The target is an AraC-like ligand binding domain-containing protein from Eubacterium. Its binding site combines a β-strand near the N-terminus, the surrounding loops and a largely helical patch near the C-terminus. The binder is a 68-residue minibinder. All structures and binding effects described here, however plausible, are computed predictions rather than measurements.

Target sequence: MRIDLRENVPHGTKEYGYVQYHIKNNPRMYQIPVHWHEHFEIIYIVRSGVKVNIEDKTFVGNEGDIFLVNPGELHYIGTENYEAEFYTILFPLEFISFRTDDTLEENLTKPLRVGALKYEHQVKNKSLIREFRMIINSLILLDHNKAKNHFQSRIYLLQIFQLLYTYKHPLYKISKQNETLLQKDLIEYMRSKYAENISLTTMAEEFHMSEKYLSRYFKAHFNIGYSEFLLHLRLNKARELLETTELPITDVALSSGFGNISYFIRSFRKLFGMPPLQYRKSL

Starting binder sequence: MDWRPVRYTLRERKDGSWSLRLFFKDGSPLEVTVKLQRPVPAREALEAQRLYLPPAAFVAVRAALRRQ

Computed backbone of the complex, before any changes:
């Protein structure tokens, strides 16, 4: 699991930034970890049992439900049922962007891109859902080997935003005072300090909250406990060092915040399915 | 749970999408399909699916592809 909560996997290309995923048959489920990206994301539930968390809100995704993830919002997707099925559709707003002096660019797409405006996450209006689903179903069937469909994908995405406007789907103005700062502050502190001893007690003292509250907060907003979160952050940094450097395994462990090499090797194998040296050789 | 798959298939579909199917020892399947705007080799398609895969499963499939 990558704990660097900014997703670093490129989605699409610079010239065509649209990508979609279809996840199916995920019963005892690996949960897609908490992350963020600069793409606008649409989550479409095909079969019930999908758990969607966006920022401070958790939703149960039932068949046909639609969720919107604004650029920069922390989210995760998990399952509570063995037959859960969903699509995610991701695109940068530049994919459907207008000229910089265009009224829609200045009043909608640019503010969404920079986080000054945010859509309400769940689409609830029944007529809007019905029309949205029709467009989503057409969009997910497009054959990307046919260049004409690059026009069509943009047309469908613009129609989705037209529907949101027409049905007056809630769109909130965001000031800096209303940003969710705690998640960001926790993540930044841990990213800067992961190699040091940062116990739950240390974090609770730094952020002026009880250990119980912080523990519940991690489970609710990151979907795993604090100790597991920190372990995965360290293991992902170790994986990165194995990929990008020639450091000895012992130095990789130390640089990642592990004081016990045997524990590092066992934990790395548990997460990645093979020991660190074998991992490096498999690259 | 042990996220190392007992077998997998990775297949390009005619619409340009790539479907990865994983089978685990308990019989549970996982299927992730990604659709990119251009034809890509299997290794690039696998990398695009990385977030949606258990890390051990991703690593196992990547290792198997590189042995080819």
């Amino acid at each position: 699991m990558r704990i660097d909560l900014r997703e670093n996997v490129p989605h699409g290309t610079k010239e065509y930034g649209y990508v979609q995923y279809h996840i199916k048959n995920n019963p005892r489920m690996y949960q897609i970890p908490v992350h963020w990206h600069e793409h606008f994301e649409i989550i479409y539930i095909v079969r019930s049992g999908v758990k969607v968390n966006i920022e401070d809100k958790t939703f149960v995704g039932n068949e046909g439900d639609i969720f919107l993830v604004n650029p920069g919002e922390l989210h995760y997707i998990g399952t509570e049922n063995y037959e859960a099925e969903f699509y995610t559709i991701l695109f940068p707003l530049e994919f459907i962007s207008f000229r910089t002096d265009d009224t829609l660019e200045e009043n909608l797409t640019k503010p969404l891109r920079v986080g000054a405006l945010k859509y309400e996450h769940q689409v609830k209006n029944k007529s809007l859902i019905r029309e949205f689903r029709m467009i989503i179903n057409s969009l997910i069937l497009l054959d990307h080997n046919k260049a004409k469909n690059h026009f069509q994908s943009r047309i469908y995405l613009l129609q989705i935003f037209q529907l949101l406007y027409t049905y007056k789907h809630p769109l909130y103005k965001i000031s800096k005072q209303n940003e969710t700062l705690l998640q960001k502050d926790l993540i930044e502190y841990m990213r800067s300090k992961y190699a040091e001893n940062i116990s739950l007690t240390t974090m609770a003292e730094e952020f002026h909250m009880s250990e119980k509250y912080l523990s519940r907060y991690f489970k609710a907003h990151f979907n795993i406990g604090y100790s597991e979160f920190l372990l995965h952050l360290r293991l992902n940094k170790a994986r990165e060092l194995l990929e990008t450097t020639e450091l000895p395994i012992t130095d990789v462990a130390l640089s990642s915040g592990f004081g016990n090499i045997s524990y590092f090797i066992r934990s790395f194998r548990k997460l990645f399915g093979m020991p660190p040296l074998q991992y490096r050789k498999s690259l | 749970m042990d996220w190392r798959p007992v077998r997998y298939t990775l297949r390009e579909r005619k619409d340009g999408s790539w479907s990865l199917r994983l089978f685990f020892k308990d019989g549970s399947p996982l299927e992730v399909t990604v659709k990119l705007q251009r034809p890509v080799p299997a290794r690039e398609a696998l990398e695009a699916q990385r977030l949606y895969l258990p890390p051990a499963a991703f690593v196992a499939v990547r290792a198997a592809l590189r042995r080819q």

In the starting complex, the binder's third strand pairs with target residues Gln20 to Asn25 through backbone hydrogen bonds. The binder's first helix sets Leu51 and Tyr52 against target Ile32 and its neighbours, while its second helix lies along target Leu271, Phe272, Met274 and Tyr279. Each mutant is made from, and compared with, the current lead, which is initially the starting design.

## Mutant 1: position 48

The edit p.Ala48Gly, in the binder's first helix, is predicted to bind far worse. Either residue forms a hydrogen bond from its backbone to target Tyr21, and new hydrogen bonds even appear at binder Leu51 and Arg66, so the contacts do not explain the loss. Glycine is a poor helix former and may destabilize this segment. Ala48 stays.

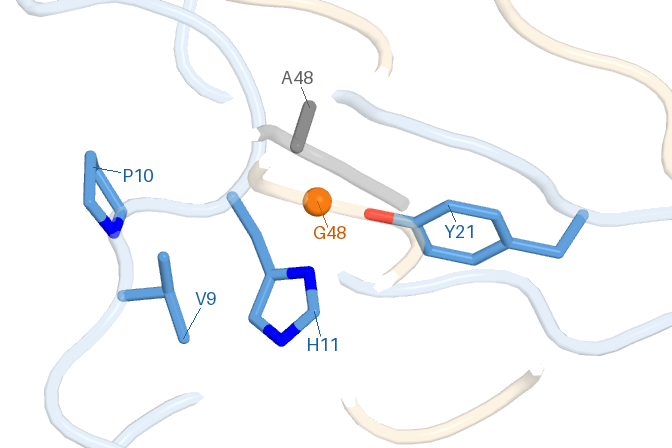
The p.Ala48Gly site, with the old side chain in gray, the new residue in orange and target Val9, Pro10, His11 and Tyr21 in blue. Here and below, any dashes link polar atoms that lie close in one sampled model; only those that persist from model to model count as bonds in the text.

## Mutant 2: positions 37 and 62

Together, p.Gln37Asn and p.Arg62Lys leave predicted binding about the same. In the loop after the third strand, binder Asn37 keeps the hydrogen bond to target Thr13 and adds one to the backbone of Tyr16. In the second helix, binder Lys62 gives up the arginine's salt bridge to target Glu243 and its hydrogen bond to Tyr279. These changes may cancel, or both may matter little. Neither edit is kept.

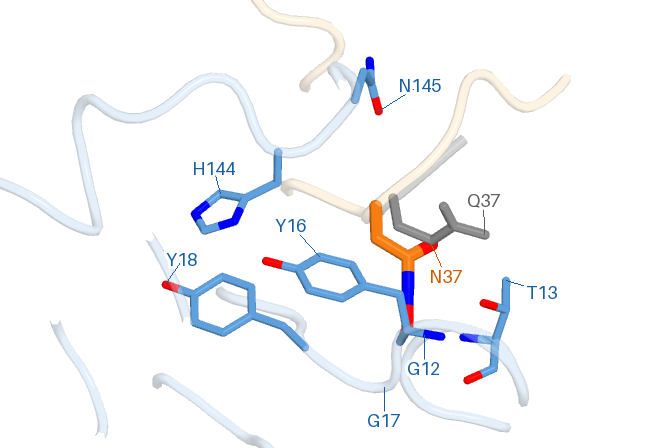
The p.Gln37Asn edit beside target Thr13, Tyr16, Tyr18 and His144.

## Mutant 3: position 47

The charge reversal p.Glu47Arg, in the first helix, is predicted to boost binding. The glutamate only grazes target Val9, and the arginine only grazes Val9 and Pro10, so direct contacts do not account for the gain. One possibility is that a positive charge better suits the neighbourhood of target Glu15, although no salt bridge is seen. This mutant becomes the current lead.

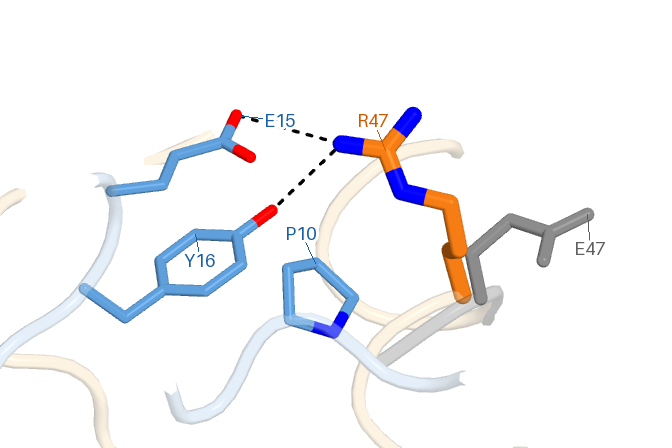
The p.Glu47Arg edit with target Pro10, Glu15 and Tyr16.

## Mutant 4: position 37

With p.Gln37Pro, the design ranks worse. In the current lead, binder Gln37 rests against target Tyr16, Tyr18 and Phe95, whereas proline retains only Tyr16. Binder Arg38 gains a hydrogen bond to target Asn145, but binder Lys14 and Asp15 lose theirs to Asn145 and His144, and binder Leu36 leaves target Val19. Proline's constrained backbone probably reshapes the loop and disturbs its neighbours. The edit is dropped.

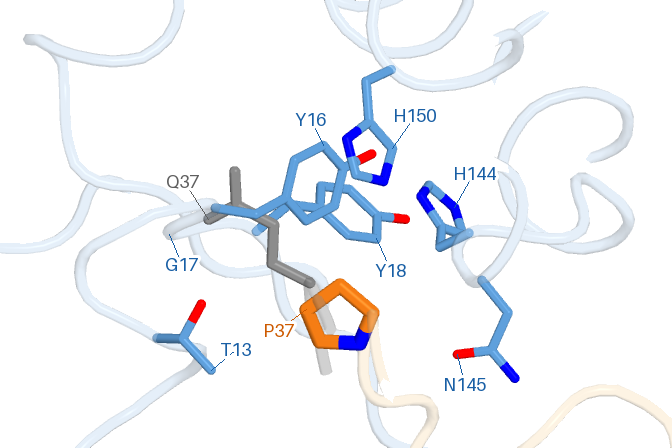
The p.Gln37Pro edit among target Tyr16, Tyr18, His144 and Asn145.

## Mutant 5: position 35

In the third strand, p.Lys35Gln is expected to hurt binding. Glutamine preserves the backbone pairing with target Gln20 and the packing against Gln20 and His144, but lacks the lysine's hydrogen bonds to the backbone of target Ile140 and Leu142. Binder Lys14 and Asp15 also lose their hold on target Asp143 to Asn145, despite new contacts at binder Phe24 and Gln37. Lysine's long, positively charged side chain seems well suited to reaching backbone carbonyls here, and it is retained.

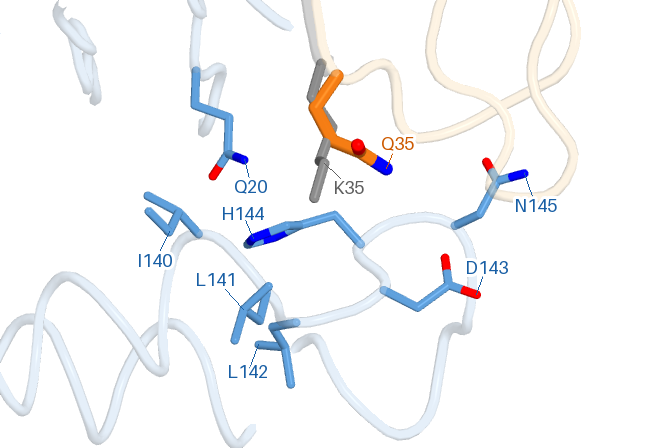
The p.Lys35Gln edit with target Gln20, Ile140, Leu142 and His144.

## Mutant 6: position 24

The second-strand edit p.Phe24Glu brings a large predicted loss. Binder Phe24 has no persistent target contact in the current lead, yet the mutant cannot be placed reliably on the target. The aromatic ring may support the binder's own fold, a role that a charged glutamate would fill poorly. The current lead stands.

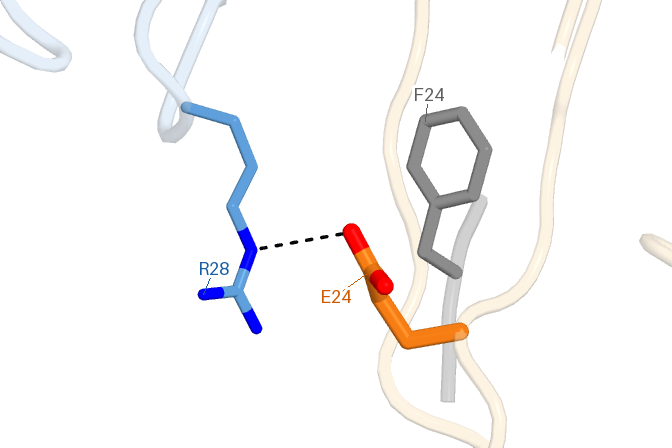
The p.Phe24Glu edit near target Arg28.

## Mutant 7: position 55

The p.Pro55Ile mutant ranks far worse. Binder Pro55 begins the second helix and lies against target Leu271 and Phe272; with isoleucine, no dependable binding arrangement emerges. Hydrophobicity alone therefore appears insufficient. Proline may both set the turn into the helix and fit a space that a branched side chain cannot. The edit is discarded.

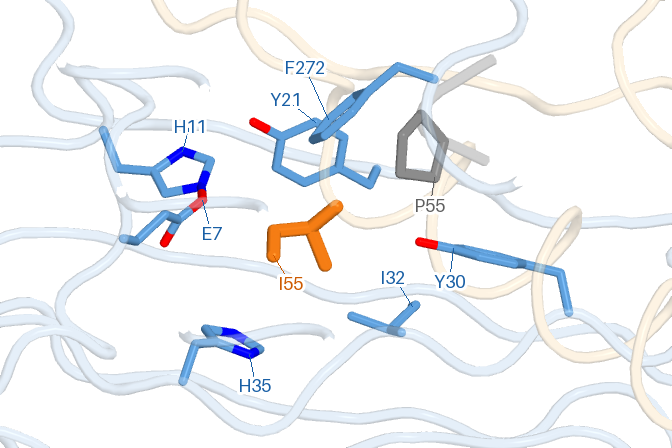
The p.Pro55Ile mutant laid onto the earlier design's pose, with target Tyr30, Ile32, His35 and Phe272.

## Mutant 8: positions 30 and 53

Combining p.Leu30Ala with p.Leu53Asn is predicted to diminish binding greatly. In the current lead, binder Leu30 in the third strand touches target Asn26, and the backbone of Leu53, between the helices, hydrogen-bonds to target Tyr30. The mutant's position on the target is too uncertain for new contacts to be assigned. Removing two leucines may weaken the binder's hydrophobic packing, but their effects cannot be separated. Both leucines stay.

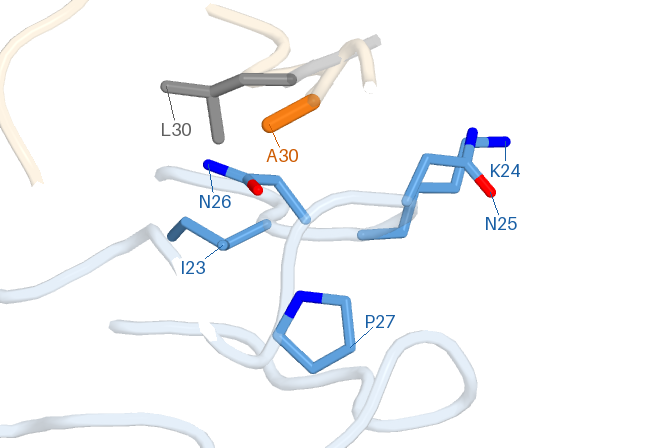
The p.Leu30Ala edit alongside target Ile23 to Pro27.

## Mutant 9: position 48

A design carrying p.Ala48Ile is predicted to bind worse. Isoleucine keeps the hydrogen bond from its backbone to target Tyr21 and adds packing against that residue, so the contacts alone give no reason for the loss. Glycine and β-branched isoleucine both favor helices less than alanine does, which could explain both results at this position. Alanine is again retained.

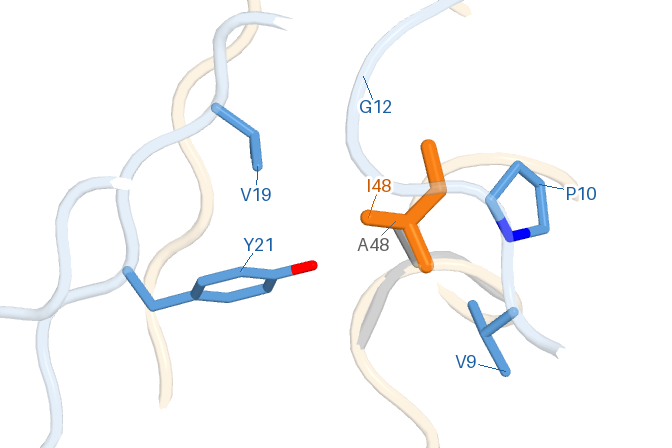
The p.Ala48Ile edit with target Val9, Pro10, Val19 and Tyr21.

## Mutant 10: position 50

The first-helix edit p.Arg50Glu ranks about level with the current lead. Binder Arg50 touches target Val9 and forms a salt bridge with Glu243, but lies close to the like charge of Arg239. Glutamate instead forms salt bridges with target Arg2 and Arg239, while binder Arg66 loses its hydrogen bond to the backbone of target Ser282. This patch of mixed charge apparently offers partners to either sign. The current lead is unchanged.

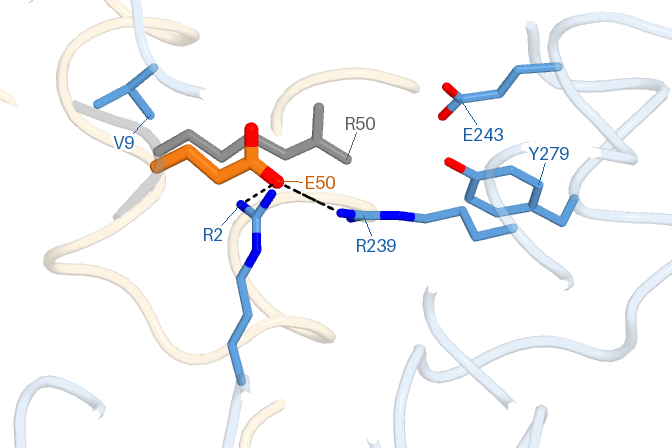
The p.Arg50Glu edit among target Arg2, Val9, Arg239 and Glu243.

## Mutant 11: positions 33 and 37

The pair p.Thr33Arg and p.Gln37Phe gives a predicted loss. Binder position 33 keeps its backbone pairing with target His22, and arginine adds no contact. Binder Phe37 still meets target Tyr16 and Tyr18, and exchanges Phe95 for His144 and His150. Elsewhere, binder Asp15 leaves target Asp143, and binder Arg50 loses its salt bridge to target Glu243. Either the bulky ring or the removal of a strand-favoring threonine could be responsible. Neither edit is carried forward.

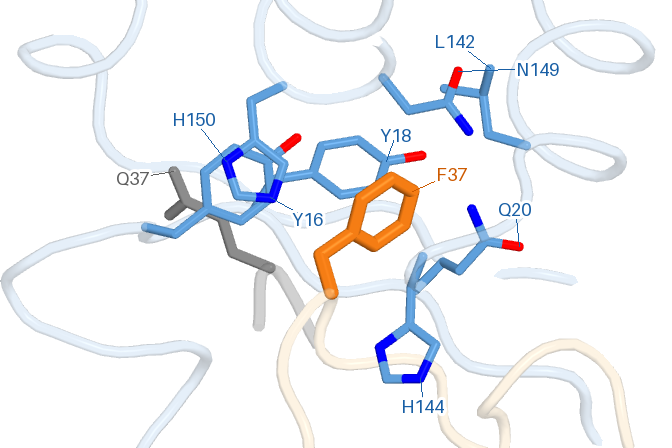
The p.Gln37Phe edit with target Tyr16, Tyr18, His144 and His150.

## Mutant 12: position 59

In the second helix, p.Val59Thr is expected to make little difference. Threonine resembles valine in shape and maintains the packing against target Met274 and Tyr279, while its hydroxyl bonds to the backbone of Phe272. Binder Arg50 gains a hydrogen bond to target Tyr279, and binder Arg66 loses one to target Ser282. The hydroxyl's new bond may merely repay the cost of leaving water. Val59 remains.

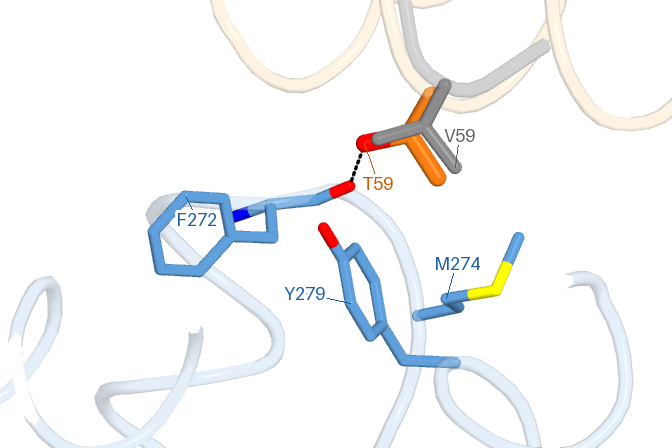
The p.Val59Thr edit against target Phe272, Met274 and Tyr279.

## Mutant 13: positions 4 and 30

The mutant with p.Arg4His and p.Leu30Ser ranks worse. In the binder's N-terminal loop, histidine loses the arginine's contact with target Gly273. Binder Ser30 trades packing against target Asn26 for contact with Pro27 and a hydrogen bond to the backbone of Asn25. The hydrogen bonds from binder Lys14 and Asp15 disappear, as does the packing of binder Glu31 against target Lys24. Both mutants that shrink Leu30 fare poorly, suggesting that its bulk matters, but each carries a second edit. Both edits are dropped.

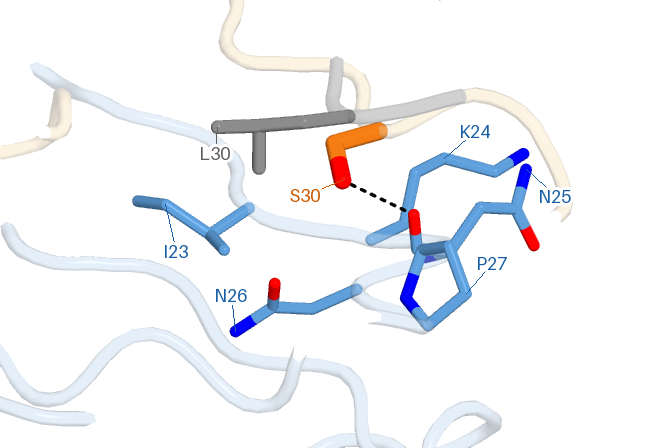
The p.Leu30Ser edit beside target Lys24, Asn25, Asn26 and Pro27.

## Mutant 14: positions 3 and 35

Introducing p.Trp3Tyr and p.Lys35Arg is expected to hurt binding severely. In the current lead, binder Trp3 lies against target Arg28 and Tyr30, and binder Lys35 reaches the backbone of target Ile140 and Leu142. Although both edits conserve chemical class, the mutant yields no trustworthy model of the complex. The smaller ring may cover too little surface, or the broader guanidinium group may not fit where lysine's amine does. Neither edit can be singled out, and neither is kept.

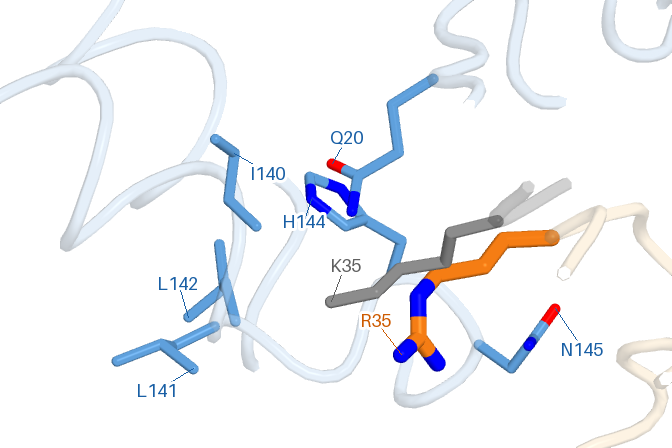
The p.Lys35Arg edit with target Gln20, Ile140, Leu142 and His144.

## Mutant 15: positions 29 and 50

With p.Pro29Thr and p.Arg50Glu, the design is predicted to bind better. Binder Pro29, early in the third strand, only brushes target Asn25 to Pro27, whereas Thr29 makes a backbone-to-backbone hydrogen bond with Asn26. Binder Glu50 again forms salt bridges with target Arg2 and Arg239 in place of the arginine's bridge to Glu243. Binder Ser28 now engages target Arg28, and binder Leu30 shifts from target Asn26 to Asn25, while binder Glu31 and Pro54 lose some packing.

Because p.Arg50Glu alone is about neutral, the gain probably comes from Thr29, by itself or together with Glu50. Unlike proline, threonine has a backbone amide hydrogen and favors strands, which could extend the pairing. Both edits are carried forward.

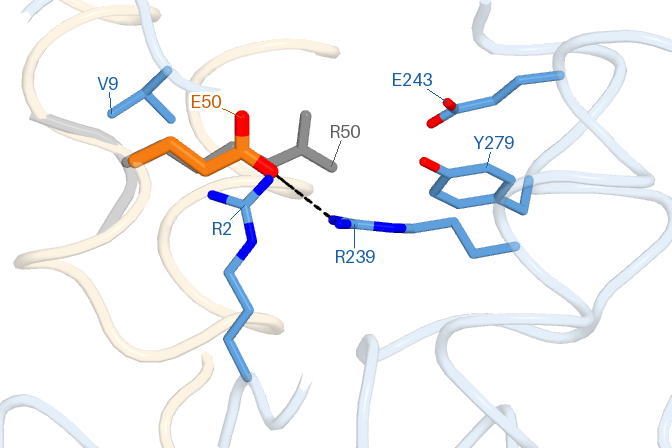
The p.Arg50Glu edit in this double mutant, with target Arg2, Val9, Arg239 and Glu243.

## The final design

The best design overall is mutant 15, which carries p.Pro29Thr, p.Glu47Arg and p.Arg50Glu. It ranks far better than the starting design, and its interface is predicted with confidence.

Final binder sequence: MDWRPVRYTLRERKDGSWSLRLFFKDGSTLEVTVKLQRPVPAREALRAQELYLPPAAFVAVRAALRRQ

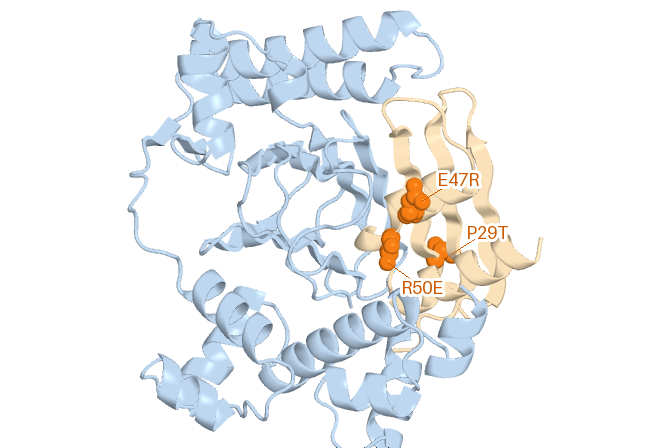
The whole final complex, with the target in pale blue, the binder in pale orange and the side chains that differ from the start as orange spheres.

## What the target wants from a binder

The predictions favor a binder strand whose positions 29, 31, 33 and 35 pair with the backbone of target Asn26, Lys24, His22 and Gln20. Threonine appears preferable to proline at 29, and lysine at 35 ties the strand to target Ile140 and Leu142. Hydrophobic contacts carry much of the remaining interface: binder Trp3 against target Arg28 and Tyr30, binder Leu51 and Tyr52 (neither of them edited) around target Ile32, and binder Pro55 against target Leu271 and Phe272.

In the binder's helices, the predictions prefer arginine to glutamate at 47, alanine at 48 and proline at 55. They tolerate either arginine or glutamate at 50, and valine or threonine at 59. They disfavor glycine or isoleucine at 48, proline at 37, glutamine at 35 and isoleucine at 55. They also argue against replacing hydrophobic residues that may support the binder's fold with small or polar ones, most clearly Phe24 and, less certainly, Leu30 and Leu53.